# Reading a Binder Interface on an FkbM Family Methyltransferase

One lysine stands out on this patch of the target: a positive charge set among phenylalanines, with a leucine close by. Any binder that settles here has to deal with both the grease and the charge.

The target is an FkbM family methyltransferase from Campylobacterales, perhaps a single domain of it. Structures and binding outcomes alike are computed here, and nothing has been measured in a lab.

Target sequence: MLKIYGILLTQIAEIITLDSYVEQNNIDVGFIKVDIEGFEQELLKGAFKTIKKFKPAMLISIYHNASDFFEIKPLIESWNLGYTFKFHKPVDGSISIETALYCEVL

The lysine is Lys73. Around it lie Phe69, Phe70 and Pro74 on helices, Phe87 and Leu101 on strands, and a loop running from Ile62 to Asn65.

The binder is a small protein of 84 residues. Its first helix lies over Phe70, Lys73 and Phe87, and its third strand runs beside Thr99 and the loop.

Starting binder sequence: RVYTPEELDAGKEAFTAKARETAKSLAGAGVSLENIDAEVELRDGRYFATVSIYDNPPEPNEARRVLQEITFPVTVDEIMAFLQ

Co-folded model of the target and the binder:
């Protein structure tokens, strides 16, 4: 499930990247939530121009597999955009379900 | 490849050490490695890694409180990758 609060909600498929969608529709992006069953890193790579331009706050699932746990923070850090990171607890009280990485530029 | 129990235990040790380092990086400067546990368990024929971050208890004989926990599936190849 992909959610973009206040600006854009989309289901990212192999046909179109977030960058292409945002550019085609001239959308301003303030927040991105990424929880797409282990395809998080591919989505992030296809959103690089959007993230570089708008530096949105992001909430990215890191619990689907080991690759996401180890690699999502380094991926975003490699962009050198000034993001900071912290764990995000689910508001519904479950500590071990839907753990995400909260990313923002302060 | 088939691993001996000793090889698998060494792989789990290396994997959990790296997972603890990663969790330390994600949690920030206020969290000590002493309060981060990682383990690999076999459950229903699949391996899972669990990484837990605890607080310091106010008294030595009190149980630590879990501040954050994450569980994700792992393969044997992923576990063994950190041995080199």
């Amino acid at each position: 499930m992909l959610k973009i609060y206040g600006i854009l909600l989309t289901q990212i498929a192999e046909i179109i990247t977030l960058d292409s969608y945002v550019e085609q529709n001239n959308i301003d992006v303030g927040f991105i939530k990424v929880d797409i069953e282990g395809f998080e890193q591919e989505l992030l790579k296809g959103a690089f121009k959007t993230i570089k331009k708008f530096k949105p706050a992001m909430l990215i699932s890191i619990y689907h597999n080991a690759s996401d746990f180890f690699e999502i923070k380094p991926l975003i850090e490699s962009w050198n955009l000034g993001y900071t990171f912290k764990f995000h607890k689910p508001v519904d009280g479950s500590i071990s379900i839907e753990t995400a990485l909260y990313c923002e530029v302060l | 490849r088939v691993y001996t129990p000793e090889e698998l235990d060494a792989g789990k040790e290396a994997f959990t050490a790296k997972a603890r380092e990663t969790a330390k990086s994600l949690a920030g400067a206020g969290v000590s490695l002493e309060n981060i546990d990682a383990e690999v368990e076999l459950r229903d024929g699949r391996y899972f890694a669990t990484v837990s971050i605890y607080d310091n208890p106010p008294e030595p004989n009190e149980a630590r409180r879990v501040l954050q926990e994450i569980t994700f599936p792992v393969t044997v190849d992923e576990i063994m990758a950190f041995l080199q």

Each step below makes one or more changes to the baseline, meaning the best design so far. Read the question, cover the answer and make a guess.

## Step 1: Lys18Arg/Ala19Tyr/Phe72Trp

What happens when two neighbors on the binder's first helix and one residue on its third strand all change together, each to a larger side chain?

Prediction: the trio is predicted to impair binding by a large margin, so the baseline stays as it is. In the baseline, binder residues Lys18 and Ala19 both rest against target Phe70, while Phe72 covers Tyr63, Asn65, Ala66 and Phe69. With the changes, the model no longer places the binder with any confidence, so there are no new contacts to read. Added bulk may be hard to fit here, but that is an inference, and this step can't say which change matters.

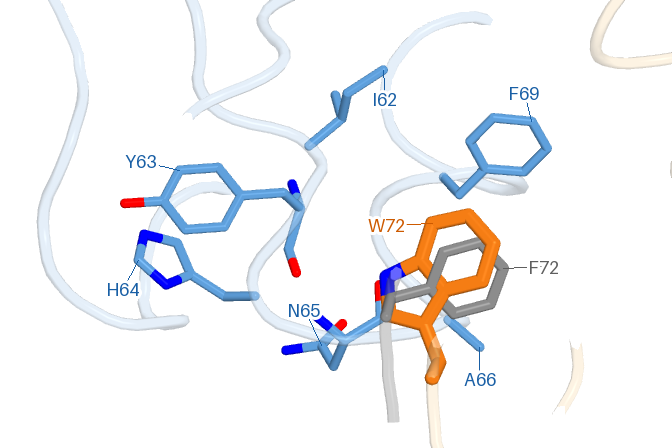
Close-up of Phe72Trp near target residues Tyr63, Asn65, Ala66 and Phe69, with the old side chain in gray, the new one in orange and the target in blue. Only one of the repeated predictions is pictured each time, with dashes for its possible hydrogen bonds; some don't hold up in repeat predictions, and the text doesn't count them.

## Step 2: Leu26Ile

Leucine and isoleucine have the same atoms in a different arrangement. Does the swap matter at position 26, on the binder's first helix?

Prediction: this change is predicted to improve binding greatly, and Ile26 joins the baseline. Leu26 touches target residues Lys73, Phe87 and Leu101. Ile26 keeps all three and adds Lys86, while nearby Ala23 gains contact with Phe87. The hydrogen bond between binder Ser25 and Lys73 disappears. Since size and polarity hardly differ, the likely reason is shape, with isoleucine's branch suiting this surface better.

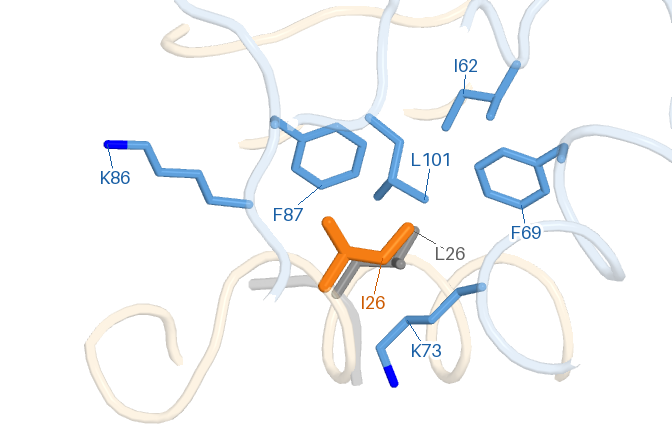
Close-up of Leu26Ile near target residues Lys73, Lys86, Phe87 and Leu101.

## Step 3: Phe72Gly

What if position 72, on the third strand, gives up its side chain altogether?

Prediction: the change is expected to hurt badly, and the baseline is kept. Phe72 spans Tyr63, Asn65, Ala66 and Phe69 on the target; Gly72 has only a faint brush with Tyr63. Binder Ile70 also loses Phe69. Small gains appear elsewhere: Phe15 reaches Ala66, Gln68 reaches Thr99, and the backbone of Leu67 hydrogen-bonds to Lys89. They don't make up the difference, probably because glycine has no side chain to cover the nonpolar surface.

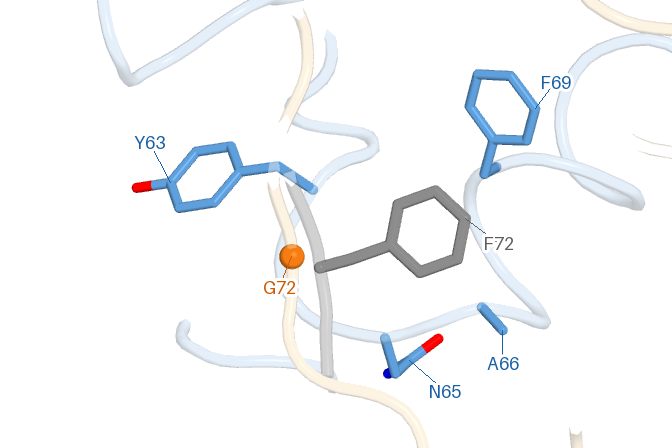
Close-up of Phe72Gly near target residues Tyr63, Asn65, Ala66 and Phe69.

## Step 4: Lys18Arg

Here one change from the first step is tried alone. Does it matter which positive side chain sits at position 18 of the first helix?

Prediction: binding is predicted to stay about the same, and the baseline keeps Lys18. Both the lysine and the arginine lie against target Phe70. The two share a charge and a long, flexible reach, which may be why they are interchangeable. On this baseline, then, Lys18Arg alone does not reproduce the collapse of the first step.

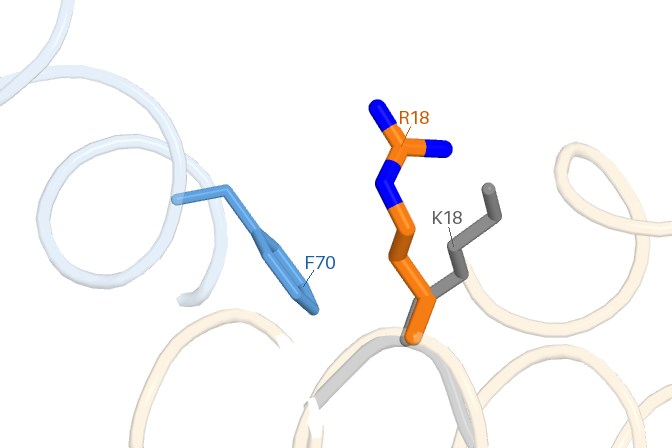
Close-up of Lys18Arg near target residue Phe70.

## Step 5: Ala81Arg

Can a new charge on the binder's second helix, at a position with no steady contact, earn its place?

Prediction: no real difference is expected, and the baseline is unchanged. Arg81 forms a salt bridge with target Glu71, where Ala81 had no lasting partner. Meanwhile, binder Ala23 loses its contact with Phe87. One inference is that a salt bridge open to water adds little, since both charges are already well satisfied by solvent.

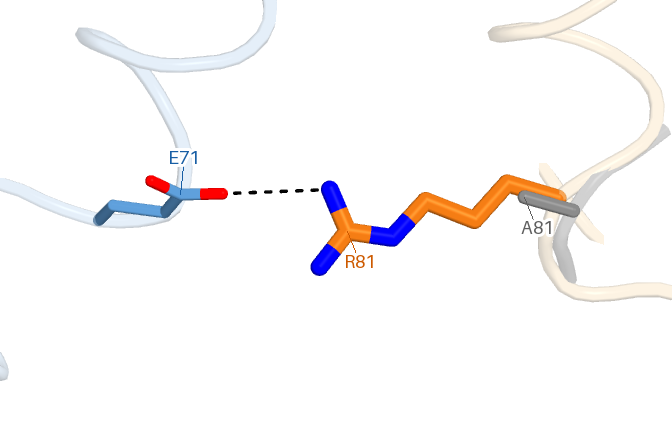
Close-up of Ala81Arg near target residue Glu71.

## Step 6: Glu69Leu

Position 69, on the third strand, trades a negative side chain for a greasy one. Does the interface notice?

Prediction: hardly; binding is predicted to hold level, and Glu69 stays in the baseline. The binder's backbone at this position hydrogen-bonds to target Thr99 before and after the change. Leu69 adds contact with Ile97, while Ala23 again lets go of Phe87. The steady result probably reflects the backbone bond, which doesn't depend on the side chain.

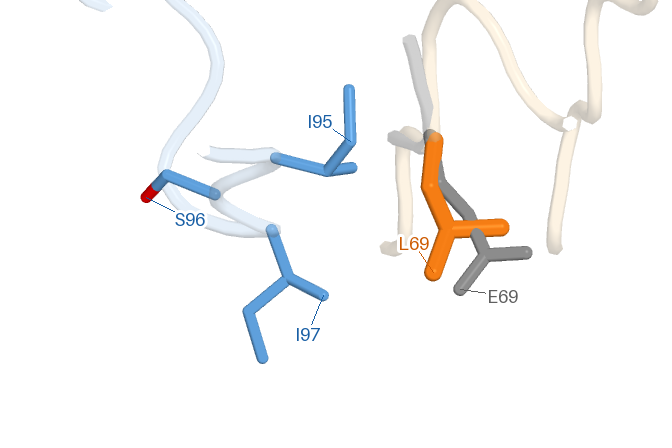
Close-up of Glu69Leu near target residues Ile95, Ser96 and Ile97.

## Step 7: Thr22Met/Gln68Val/Glu78Asp

Three changes arrive at once, on the first helix, the third strand and the second helix. What do they do together?

Prediction: the set is predicted to improve binding clearly, and Met22, Val68 and Asp78 all enter the baseline. Thr22 touches target Phe69 and Phe70; Met22 keeps both and extends to Lys73 and Pro74. Val68 stays on Phe87, as Gln68 did. Asp78 sits firmly against Ala66, which Glu78 only grazed. Methionine's longer nonpolar side chain is a plausible contributor, but the three are never separated, so none can claim the credit.

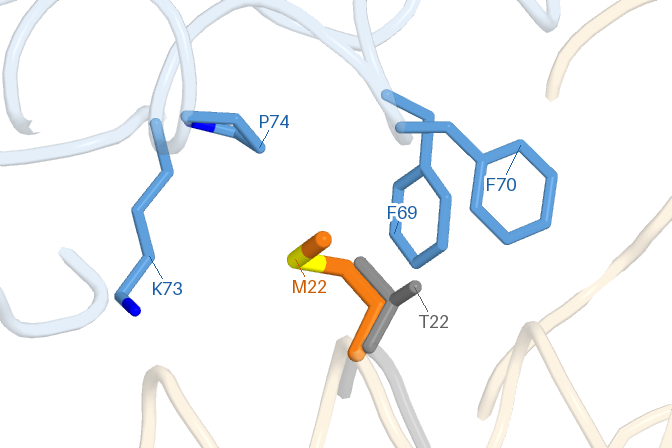
Close-up of Thr22Met near target residues Phe69, Phe70, Lys73 and Pro74.

## Step 8: Leu67Gln

Position 67 lies on the third strand, at the margin of the interface. Does a polar side chain help there?

Prediction: the change is expected neither to help nor to hurt, and the baseline stands. Leu67 makes only slight contact with target Lys89, whereas the backbone of Gln67 hydrogen-bonds to it. That bond brings no predicted gain, perhaps because it sits where the binder has little else to hold.

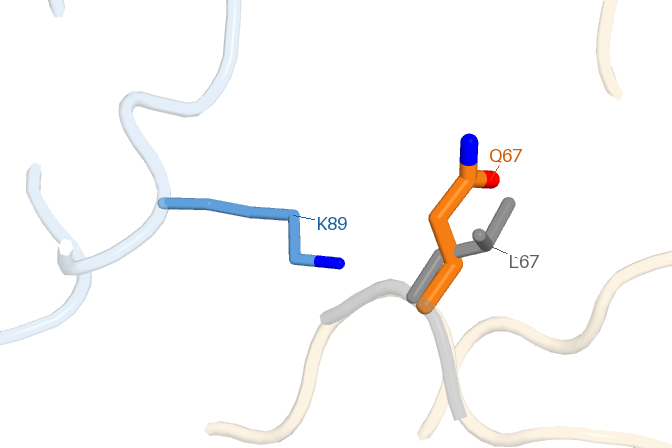
Close-up of Leu67Gln near target residue Lys89.

## Step 9: Phe72Val

Position 72 returns, this time with a smaller nonpolar side chain. Is that enough?

Prediction: binding is predicted to come out about even, and Phe72 remains in the baseline. Val72 still meets target residues Tyr63, Asn65 and Phe69, giving up only Ala66. Binder Val51 loses Phe69 as well. Set against the glycine result, this suggests that some nonpolar bulk is needed here, though not necessarily an aromatic ring.

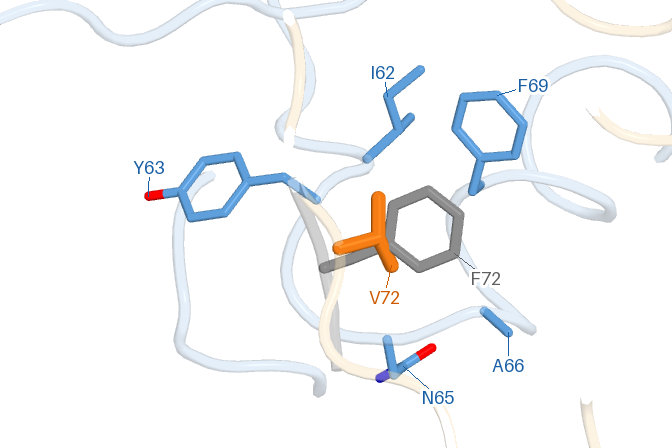
Close-up of Phe72Val near target residues Tyr63, Asn65, Ala66 and Phe69.

## Step 10: Ser25Asp

Lys73 is the target's standout charge. What does a negative residue at position 25 of the first helix do beside it?

Prediction: little change is expected, and the baseline keeps Ser25. Ser25 barely meets Lys73, while Asp25 forms a salt bridge with it. However, Asp25 also comes close to target Glu77, another negative charge. Repulsion there may cancel the attraction.

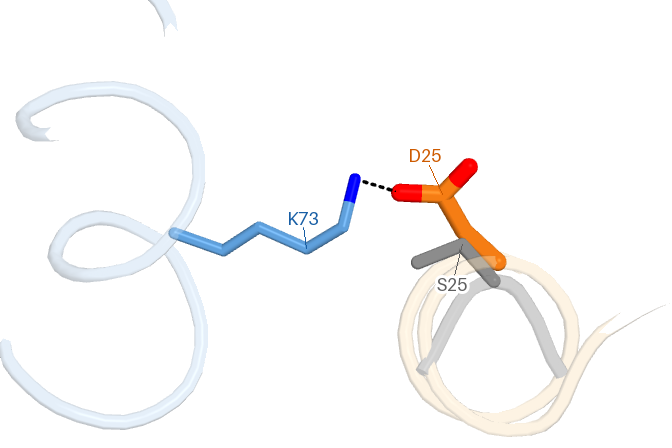
Close-up of Ser25Asp near target residue Lys73.

## Step 11: Ile26Phe/Ile70Val/Phe72Leu

One helix position and two strand positions change together, all staying nonpolar. Does the surface accept the reshuffle?

Prediction: the combination is predicted to impair binding severely, so the baseline holds. Phe26 gains target residues Ile62 and Phe69 but drops Lys86. Val70 keeps Tyr63 and adds Thr99, losing Ile62 and Phe69. Leu72 meets the same four residues as Phe72. Nearby, Ser25 gains Lys73 and Ala27 loses Phe87. These contacts don't explain so large a drop, and no single change can be blamed.

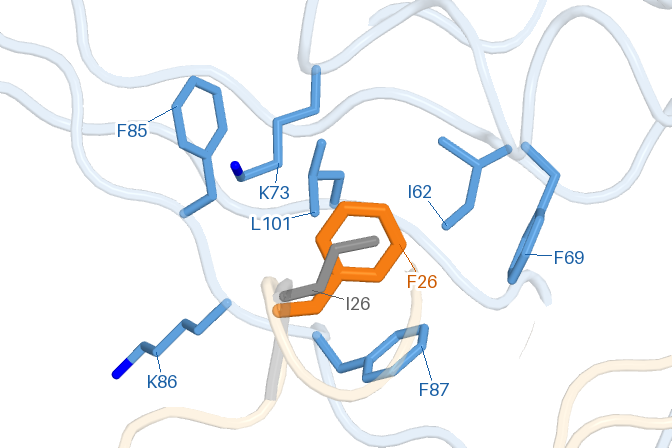
Close-up of Ile26Phe near target residues Ile62, Phe69, Lys73, Phe87 and Leu101.

## Step 12: Val74Lys

Val74 sits in a binder loop at the edge of the contact area. Can it become a lysine?

Prediction: the change is expected to hurt greatly, and the baseline is retained. Val74 only skims target Ala66, and with Lys74 the model finds no placement it trusts. So slight a contact can't account for the size of the loss, and the reason stays open.

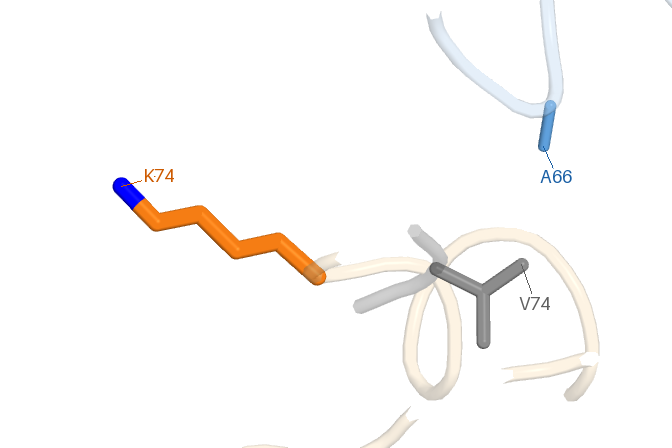
Close-up of Val74Lys near target residue Ala66, with the variant laid onto the earlier design's pose.

## Step 13: Phe82Leu

On the second helix, an aromatic side chain gives way to a smaller nonpolar one. Is the ring needed?

Prediction: apparently not; binding is predicted to be about equal, and Phe82 stays in the baseline. Phe82 rests on target Phe70, while Leu82 has no steady contact. Binder Pro73 picks up Asn65 instead. The ring's contact probably contributes little on its own.

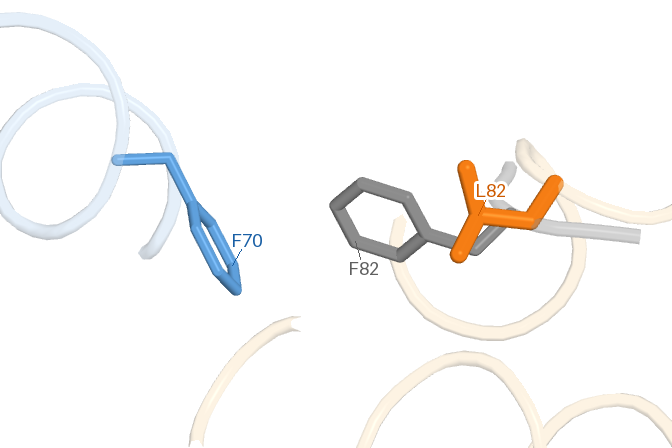
Close-up of Phe82Leu near target residue Phe70.

## Step 14: Lys18Trp/Phe72Asn/Asp78Met

Both helices and the third strand change here, with a charge lost at two positions and a ring lost at the third. What follows?

Prediction: the trio is predicted to impair binding by a wide margin, and the baseline is untouched. Before the changes, Lys18 lies on target Phe70, Phe72 covers Tyr63, Asn65, Ala66 and Phe69, and Asp78 meets Ala66. Afterwards no dependable placement remains. Polar asparagine is a poor match for the nonpolar surface under position 72, which may contribute, but the changes aren't tested apart.

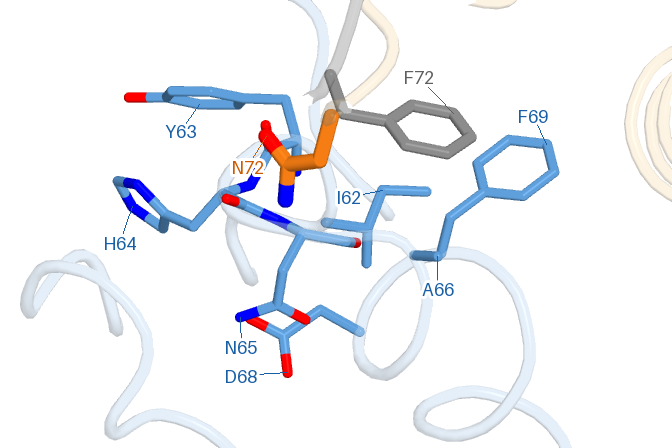
Close-up of Phe72Asn near target residues Tyr63, Asn65, Ala66 and Phe69, with the variant laid onto the earlier design's pose.

## Step 15: Ile26Lys

Position 26 is tested once more, now with a long, charged side chain. Can it work there?

Prediction: the change is expected to hurt by a large amount, and Ile26 stays. Lys26 still touches target residues Lys73, Phe87 and Leu101, adds Ile62, and its side chain hydrogen-bonds to the backbone of Phe69. It loses Lys86, and Ala23 loses Phe87. The likely problem is charge: a positive group now sits among nonpolar side chains and next to Lys73, which is also positive.

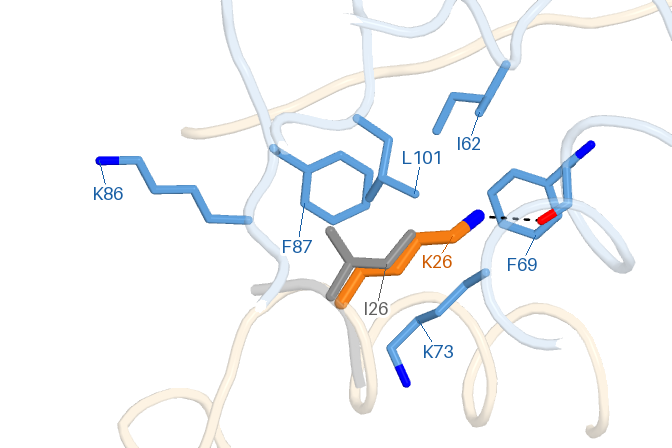
Close-up of Ile26Lys near target residues Ile62, Phe69, Lys73, Phe87 and Leu101.

## Step 16: Ile53Met

On the second strand, a branched side chain becomes a longer, flexible one. Does position 53 care?

Prediction: it seems not to; binding is predicted to remain about the same, and the baseline keeps Ile53. Both side chains rest on target Phe87. Both are nonpolar and of similar size, which probably explains the tie.

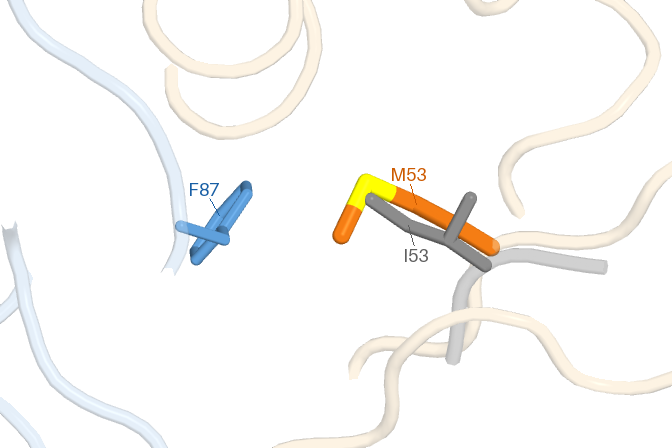
Close-up of Ile53Met near target residue Phe87.

## The design that comes out ahead

The best design carries Thr22Met, Leu26Ile, Gln68Val and Glu78Asp, and is predicted to bind far better than the start.

Final binder sequence: RVYTPEELDAGKEAFTAKAREMAKSIAGAGVSLENIDAEVELRDGRYFATVSIYDNPPEPNEARRVLVEITFPVTVDDIMAFLQ

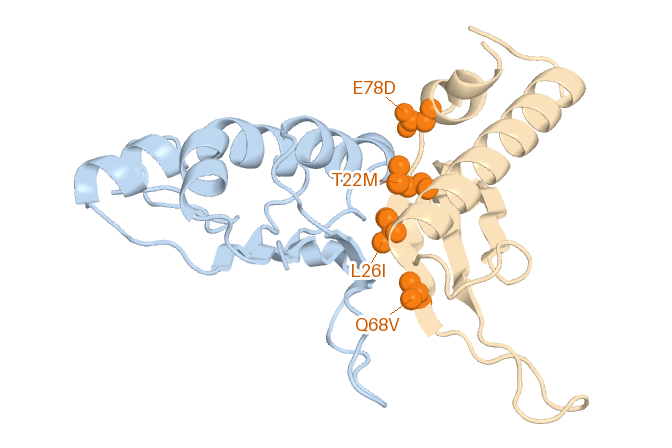
The whole final complex, with the target in pale blue, the binder in pale orange and the side chains that differ from the start as orange spheres.

## What this target wants from a binder

The predictions favor a nonpolar first helix over Phe69, Phe70, Lys73 and Phe87. Position 26 is its most sensitive tested point: isoleucine is preferred to leucine, and lysine is strongly disfavored. Phenylalanine there appears only within a failed combination, so its own effect is unknown. Methionine at position 22 is a reasonable choice, though it arrives alongside two other changes. Position 18 accepts either lysine or arginine.

On the third strand, position 72 needs nonpolar bulk over Tyr63, Asn65 and Phe69. Phenylalanine and valine are predicted to serve equally, while glycine is costly. Tryptophan, leucine and asparagine are seen only in combinations that fail. At position 69, the backbone bond to Thr99 survives a change of side chain.

Other positions are more forgiving: 53 takes isoleucine or methionine, and 82 takes phenylalanine or leucine. New polar contacts with Glu71, Lys73 or Lys89 bring no predicted gain, so a salt bridge alone is a weak reason for a change. Above all, the predictions advise against lysine at positions 26 and 74, and against stripping position 72 bare.